The starting design is a 126-residue nanobody that sits against an HPr-rel-A system PqqD family protein from the Bacteroidota/Chlorobiota group. Its CDR3 loop runs along a target strand and reaches between the neighbouring helices, with CDR2 and the framework alongside. All structures and binding effects here are computed predictions, not measurements.

Target sequence: MPTLKIKTDIAISDTGFVFIPSTGDSFSVNPMGAELINLIKQGKQVDDIKKKILSSYTIDPATFEKDYYDFVRQLKQYNLLTEK

Starting nanobody: EVQLVESGGGVVQPGGSLRLSCAASGFTISTYAMYWYRQAAGIERELIASIARSGIISYVDSVKGRFTISRDNSENTMYLQMNSLRAEDTGLYYCAKDTKPSASYFAILRDSDLVWGQGTLVTVSS

Predicted structure:
């Protein structure tokens, strides 16, 4: 099973500001997005991430899964993630 | 014709409170995700609070428990109640509207994807 990893050459602030030195790109992620990225950095798998976020927010589990994979796809498009 | 006008900034002692308002015109505030950013001198604007179209609210850790975002749809206005203010909260506070009507829980936000207010200054002076 591939594990998602955040590339080590990017800078992510506690407030969700992301800077990519190799491209010079920057953007923000919302606080839920920042929490998601932090859980990925900790090596958590999707089931554990879902459990953690659902314990903190009243959100729809099916919508969580759709939004999670959409967000992961966007992070891959920004070249922020690897699968190992 | 889309406009966001922030108000309520001012000078306050540490431990004090302020309530910021973001009056929206040209769109219905409940149909888009809305954000509060702040900018201290010499650094980039940083997102501090969000309210999704769905009403789901999230905060960065540095303001959790001290700041409360809310929205009054009948007034077409978003608010930020700031309590227990600290010197590090000093900065220019902006509200922002997402240009996309997405309901996604997780968002990537570029400055060009947002409509910005002019900002309101908060100074926490010891």
């Amino acid at each position: 099973m591939p594990t998602l990893k955040i590339k080590t050459d990017i800078a992510i602030s506690d407030t969700g500001f992301v800077f990519i030195p190799s491209t010079g790109d920057s953007f923000s992620v919302n606080p839920m997005g920042a929490e998601l990225i932090n859980l990925i950095k900790q090596g958590k798998q999707v089931d554990d991430i879902k459990k953690k976020i659902l314990s903190s927010y009243t959100i729809d589990p099916a919508t969580f899964e759709k939004d999670y994979y959409d967000f992961v796809r966007q992070l891959k498009q920004y070249n922020l993630l690897t699968e190992k | 014709e889309v406009q966001l006008v922030e108000s309520g900034g001012g000078v306050v002692q540490p431990g004090g409170s302020l309530r910021l308002s973001c009056a929206a015109s040209g769109f219905t505030i409940s149909t888009y995700a809305m954000y509060w950013y702040r900018q201290a001198a010499g650094i980039e604007r940083e997102l501090i609070a969000s309210i999704a179209r769905s009403g789901i609210i999230s905060y960065v850790d540095s303001v959790k428990g001290r700041f409360t975002i809310s929205r009054d749809n009948s007034e077409n206005t978003m608010y930020l109640q700031m309590n227990s203010l600290r010197a590090e909260d000093t900065g220019l506070y902006y509200c922002a509207k997402d240009t996309k009507p997405s309901a996604s829980y997780f968002a990537i936000l570029r400055d060009s994807d947002l409509v910005w207010g002019q900002g309101t200054l908060v100074t926490v002076s010891s």

Numbering is sequential along each chain and follows no antibody scheme.

Round 1 tests Leu109Ser in CDR3, where leucine rests against target Ser28 and shares a backbone hydrogen bond with it. The predicted effect is that binding gets neither stronger nor weaker, so leucine stays. Serine keeps the backbone bond without the packing, suggesting that the main chain matters most here.

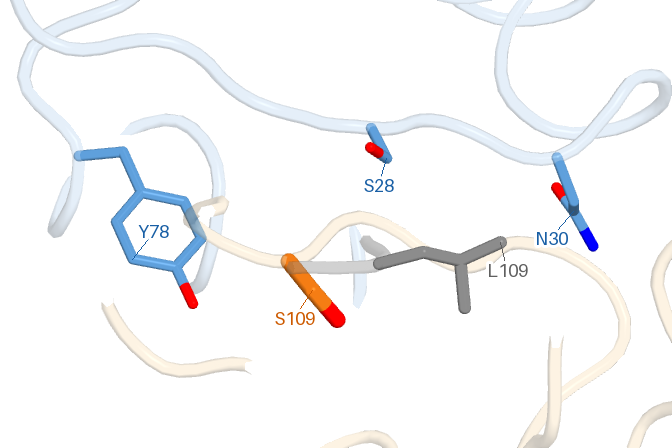
Leu109Ser, with the old side chain gray, the new one orange, and target Ser28, Asn30 and Tyr78 blue. Here and below, any dashes link polar atoms that lie close in one sampled model; the description keeps to bonds found in a majority of the models.

Round 2 introduces Tyr105Ser. This CDR3 tyrosine contacts target Met32, Ile59, Thr63 and Phe64 and hydrogen-bonds to the Asp60 backbone. In this model, the substitution appears to improve binding, and it is carried forward. Serine retains the Met32 contact and backbone bonds to target Asn30 and Asp67, and adds a side-chain bond to Asp67. Binder Tyr37 and Ser50 gain bonds to target Ser28 and Asn30, respectively. A small hydroxyl side chain probably suits the nearby carboxylate and lets the binder settle.

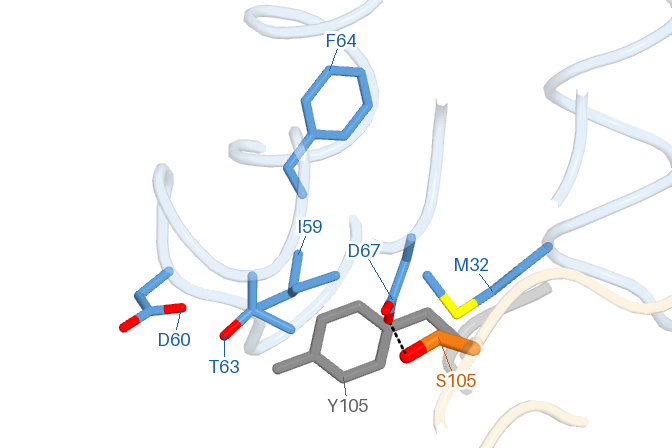
Tyr105Ser beside target Met32, Ile59 and Asp67.

Round 3 combines Ser50Tyr/Ala107Ser, in CDR2 and CDR3. Both original residues hydrogen-bond to target Asn30, the alanine through its backbone. Against the best design so far, the computed outcome is a large loss. The variant cannot be placed reliably on the target. Crowding around Asn30 is plausible, though neither substitution can be blamed alone.

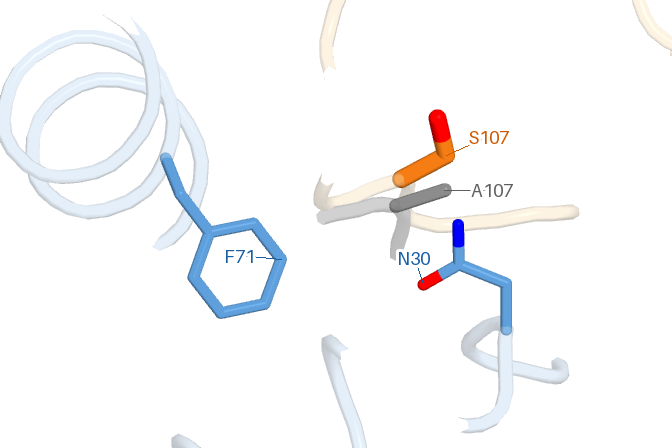
Ala107Ser near target Asn30 and Phe71.

Round 4 makes Ser58Thr, at a CDR2 serine lying against target Pro31 and Met32. With it, the binder is predicted to bind more avidly, and threonine is kept. It meets the same residues, perhaps more snugly through its added methyl group, while binder Ser102 gains a hydrogen bond to target Gln74.

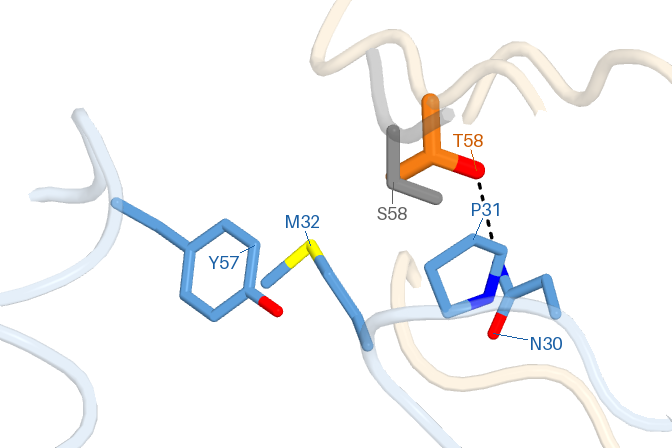
Ser58Thr beside target Pro31 and Met32.

Round 5 tests Ile108Leu/Leu109Ile. Binder Ile108 nestles among target Phe27, Val29, Phe71, Leu75 and Tyr78, while the Leu109 backbone pairs with target Ser28. The expected effect is weaker binding, and the pair is dropped. Both positions keep their partners, although the bond from binder Ser102 to target Gln74 disappears. Side-chain branching may matter even when hydrophobicity is conserved.

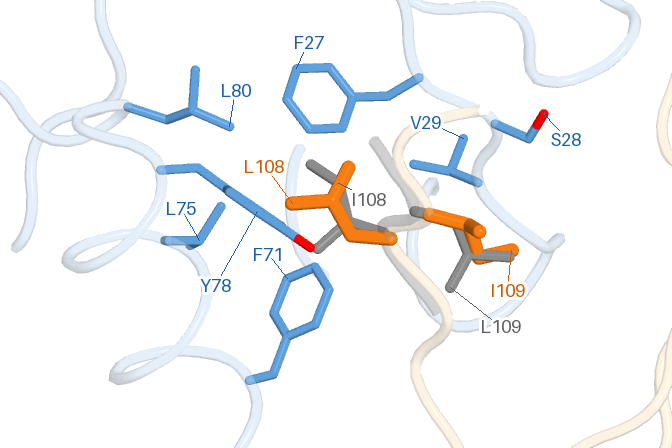
Ile108Leu/Leu109Ile among target Phe27, Ser28, Phe71 and Tyr78.

Round 6 introduces Lys100Arg, at a CDR3 lysine with no lasting target contact. In this model, it appears to leave the binder worse at binding, so lysine stays. Arginine hydrogen-bonds to target Gln74 and Tyr78, but binder Ser102 loses its bond to Gln74, and binder Asp111 its backbone pairing with target Ser26. These losses may outweigh the new bonds.

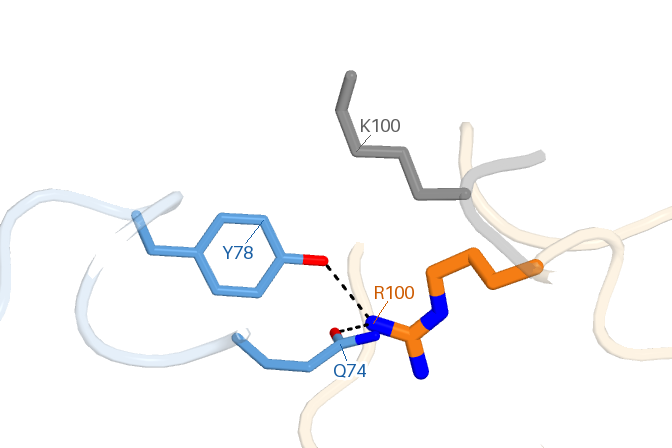
Lys100Arg with target Gln74 and Tyr78.

Round 7 pairs Ser50Arg/Leu109Ile, at residues bonded to target Asn30 and Ser28, respectively. The predicted outcome relative to the best design so far is a loss. Isoleucine preserves the backbone pairing, whereas arginine only grazes Asn30. The missing serine bond may contribute, but the substitutions are not tested separately.

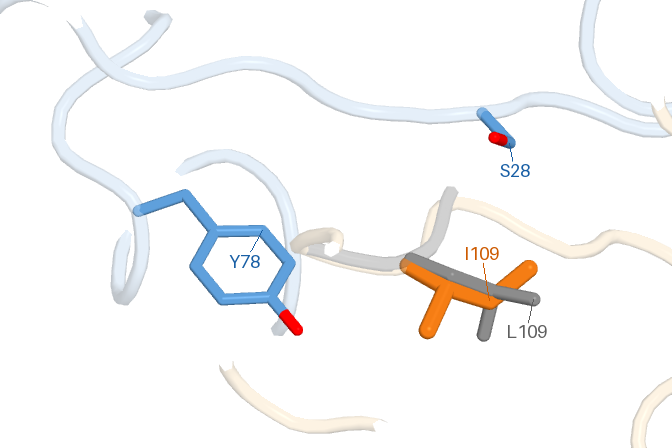
Leu109Ile near target Ser28 and Tyr78.

Round 8 makes Lys100Arg/Ala103Arg in CDR3. The lysine has no steady partner, and the alanine just brushes target Asp67. By prediction, the binder may well bind more avidly, and both substitutions are carried forward. Arg100 hydrogen-bonds to target Gln74, Gln77 and Tyr78, and binder Asp113 also bonds to Tyr78. Since Lys100Arg alone is unfavorable, Ala103Arg makes the difference in this background. Arg103 scarcely reaches target Asp70, so it may act through charge attraction or loop shape.

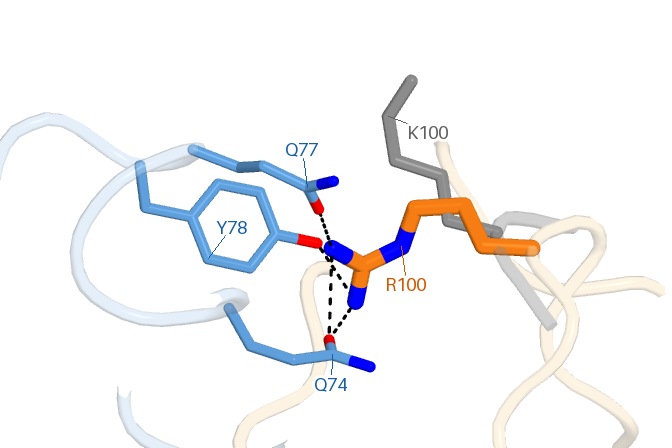
Lys100Arg with target Gln74, Gln77 and Tyr78.

Round 9 tests Ala107Gly/Ile108Leu. The alanine's backbone bonds to target Asn30, and the isoleucine contacts target Phe27, Val29, Phe71 and Leu75. The modelled effect is that binding gets much weaker. Glycine loses the Asn30 bonds, and leucine trades Val29 and Leu75 for target Tyr78. Added flexibility and altered branching may together loosen this segment.

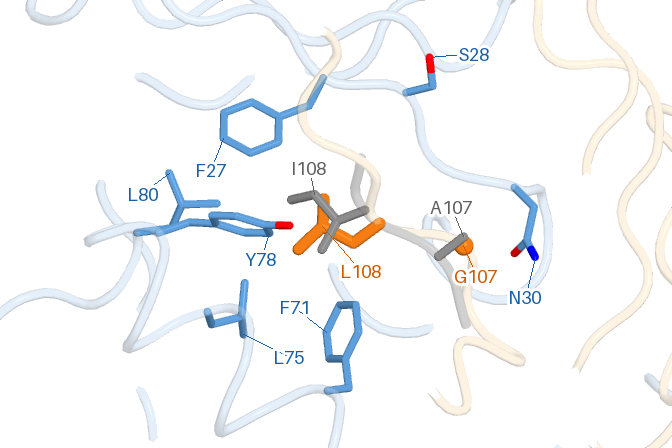
Ala107Gly/Ile108Leu among target Phe27, Asn30, Phe71 and Leu75.

Round 10 introduces Ile56Leu, at a CDR2 residue that leans on target Ile59. In this model, the binder appears worse at binding its target. Leucine keeps that contact and adds target Met32, so the contacts do not explain the decline.

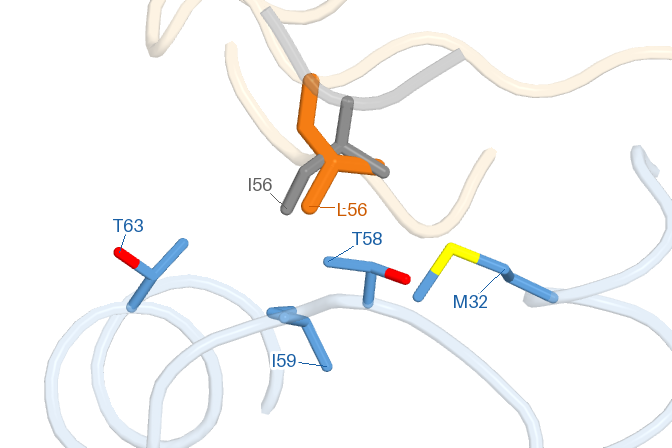
Ile56Leu beside target Met32 and Ile59.

Round 11 makes Ser105Phe, replacing the serine that touches target Met32 and bonds to Asp67. Compared with the best design so far, the computed outcome is a large loss. The ring reaches target Ile53, Tyr57 and Ile59, but the side-chain bond to Asp67 goes, the binder shifts, and its Tyr37 and Leu47 leave target Ser28. As with the original tyrosine, an aromatic ring here seems to cost contacts elsewhere.

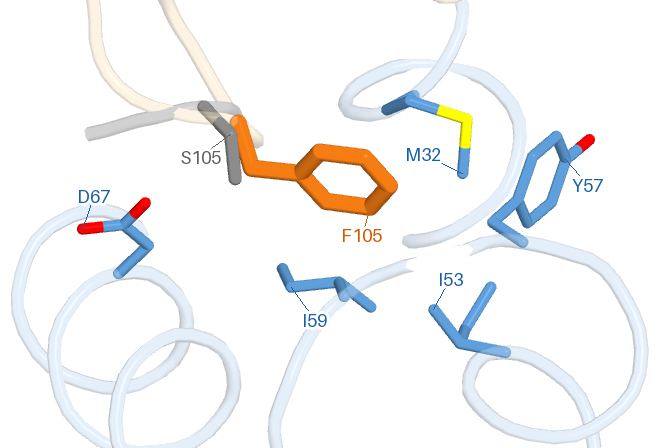
Ser105Phe among target Met32, Ile53, Tyr57, Ile59 and Asp67.

Round 12 combines Arg100Gly/Arg110Phe in CDR3. Arg100 bonds to target Gln74, Gln77 and Tyr78, while Arg110 forms a salt bridge with target Asp25 and lies against Phe27 and Tyr78. With this pair, the binder is expected to bind far less avidly. Phenylalanine retains the aromatic neighbours without the salt bridge, and glycine makes no lasting contact. Losing both sets of polar interactions is the likely cause.

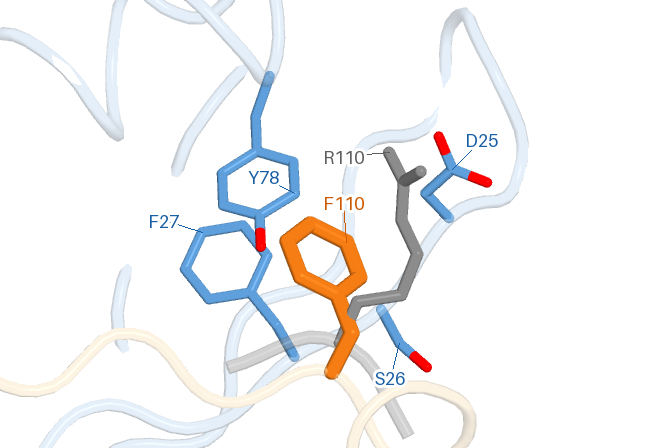
Arg110Phe beside target Asp25, Phe27 and Tyr78.

Round 13 tests Ser102Thr/Arg110Gly. The CDR3 serine now only skims target Gln74, while the arginine engages target Asp25, Phe27 and Tyr78. The predicted effect is weaker binding. Neither new residue makes much contact, and binder Arg100 loses its bond to target Gln77. Removal of the salt bridge and its accompanying packing probably contributes, though threonine may also play a part.

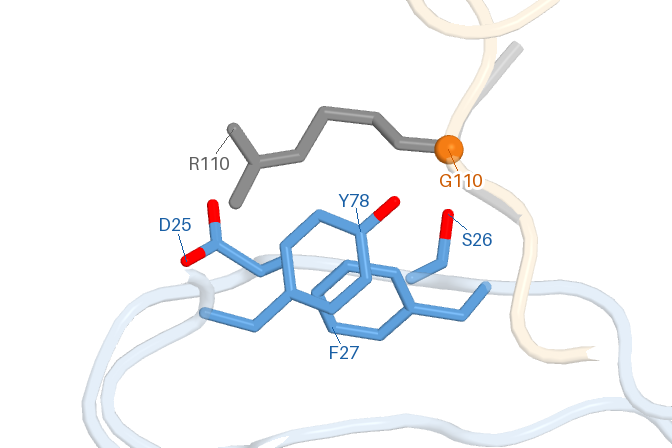
Arg110Gly near target Asp25, Phe27 and Tyr78.

Round 14 introduces Phe106Tyr. This CDR3 ring occupies a pocket formed by target Met32, Gly33, Leu36, Ile53, Phe64, Asp67, Tyr68 and Phe71. In this model, the substitution appears to impair binding. Tyrosine stays in the pocket but loses Ile53 and Phe64, suggesting that the largely nonpolar interior accommodates a hydroxyl poorly.

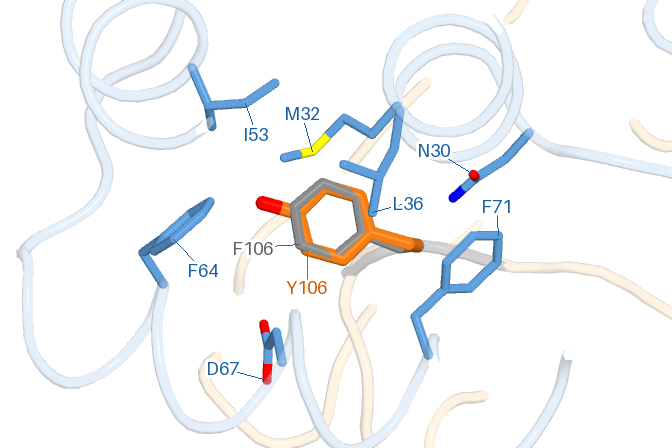
Phe106Tyr among target Leu36, Ile53, Phe64 and Phe71.

Round 15 pairs Ser104Asn/Ala107Met in CDR3. The serine bonds to the backbone of target Asp67 and touches Asp70, and the alanine sits against target Asn30. The predicted outcome, set against the best design so far, is a large loss. Both positions keep their hydrogen bonds, but the Asp70 contact goes, as do the bonds from binder Arg100 to target Gln74 and binder Asp113 to target Tyr78. The combined bulk may distort the loop.

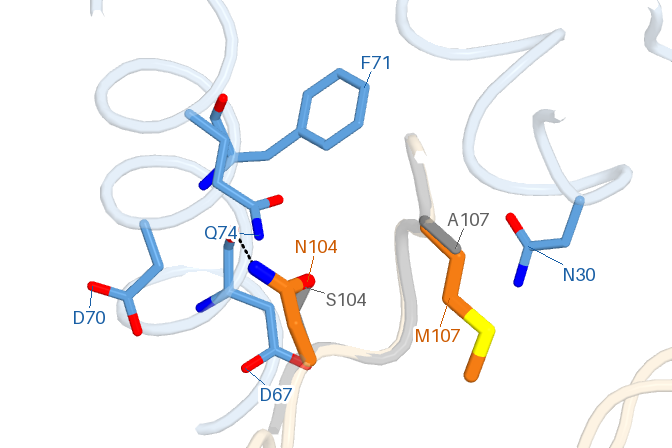
Ser104Asn/Ala107Met near target Asn30, Asp67 and Asp70.

Round 16 makes Phe106Gln, at the ring enclosed by target Leu36, Phe64, Phe71 and their neighbours. With it, the binder is predicted to bind far less avidly. No dependable bound arrangement emerges, probably because a flexible polar amide cannot replace a buried hydrophobic ring.

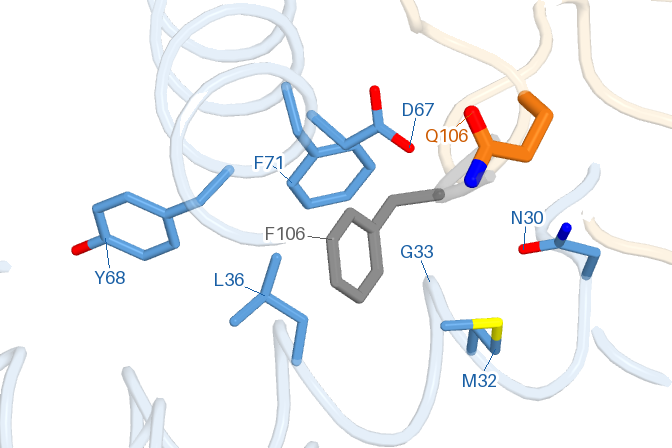
Phe106Gln laid onto the earlier design's pose, with target Met32, Leu36 and Phe71.

Round 17 tests Leu109Arg, at the residue whose backbone pairs with target Ser28. The computed effect is that binding gets much weaker, and the binder's placement becomes uncertain. Since serine is tolerated here in the starting design, arginine's length or charge is a likelier cause than the absence of leucine.

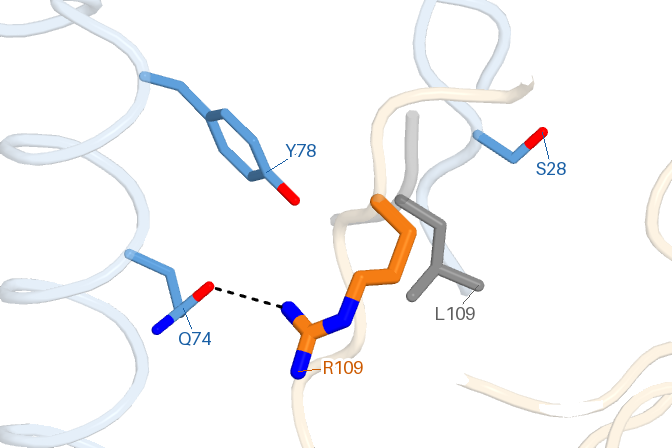
Leu109Arg with target Ser28, Gln74 and Tyr78.

Round 18 combines Ile56His/Tyr59Asp in CDR2, where the isoleucine contacts target Ile59 and the tyrosine lightly brushes target Pro31. In this model, the pair appears to leave the binder worse at binding. Histidine touches target Met32 and Ile59, and aspartate remains peripheral, but binder Arg100 loses its hydrogen bonds to the target. The local contacts do not explain this distant change.

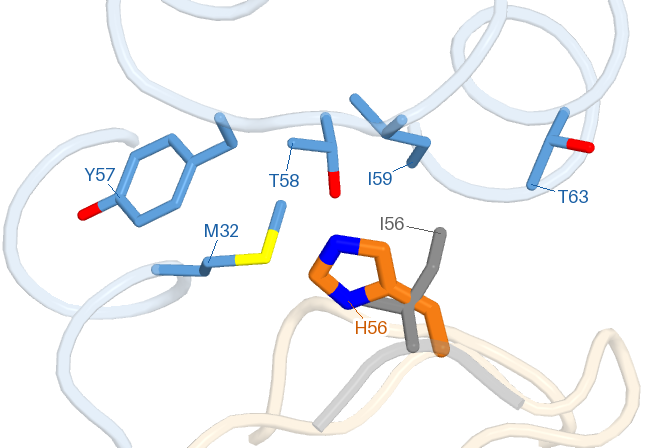
Ile56His beside target Met32 and Ile59.

The best design overall comes from round 8 and carries Ser58Thr/Lys100Arg/Ala103Arg/Tyr105Ser, with no later substitution retained. It is predicted to bind far better than the starting design, through a confidently modelled interface.

Final nanobody: EVQLVESGGGVVQPGGSLRLSCAASGFTISTYAMYWYRQAAGIERELIASIARSGIITYVDSVKGRFTISRDNSENTMYLQMNSLRAEDTGLYYCAKDTRPSRSSFAILRDSDLVWGQGTLVTVSS

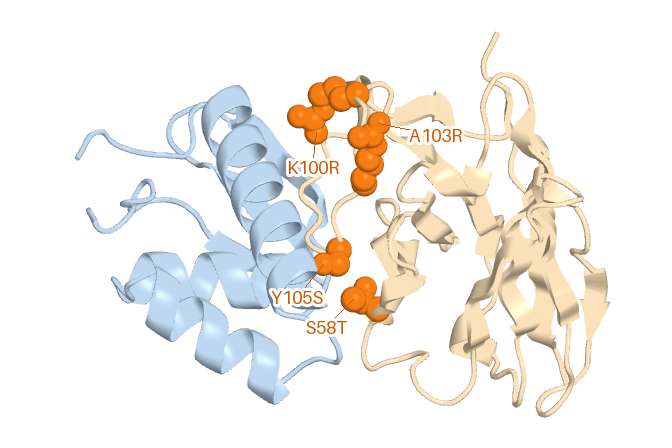
The final complex, with the target pale blue, the binder pale orange and the side chains that differ from the start as orange spheres.

The predictions favor a binder whose CDR3 anchors Phe106 in the target's helical pocket and Ile108 against target Phe27, Val29, Phe71 and Leu75, while the backbones of Ala107 and Leu109 pair with target Asn30 and Ser28. Around this core they favor small hydroxyl residues at binder positions 104 and 105 beside target Asp67, Arg110 facing target Asp25, and Arg100, when accompanied by Arg103, reaching target Gln74, Gln77 and Tyr78. Outside CDR3, binder Tyr37 and Ser50 supply hydrogen bonds, and Leu47, Ile56 and Thr58 supply packing.

They disfavor polar groups at binder position 106, aromatic rings at 105, arginine at 109 and even leucine at 56. Replacing binder Ser50, Ala107, Ile108 or Arg110 also looks unfavorable, although that evidence comes only from paired substitutions.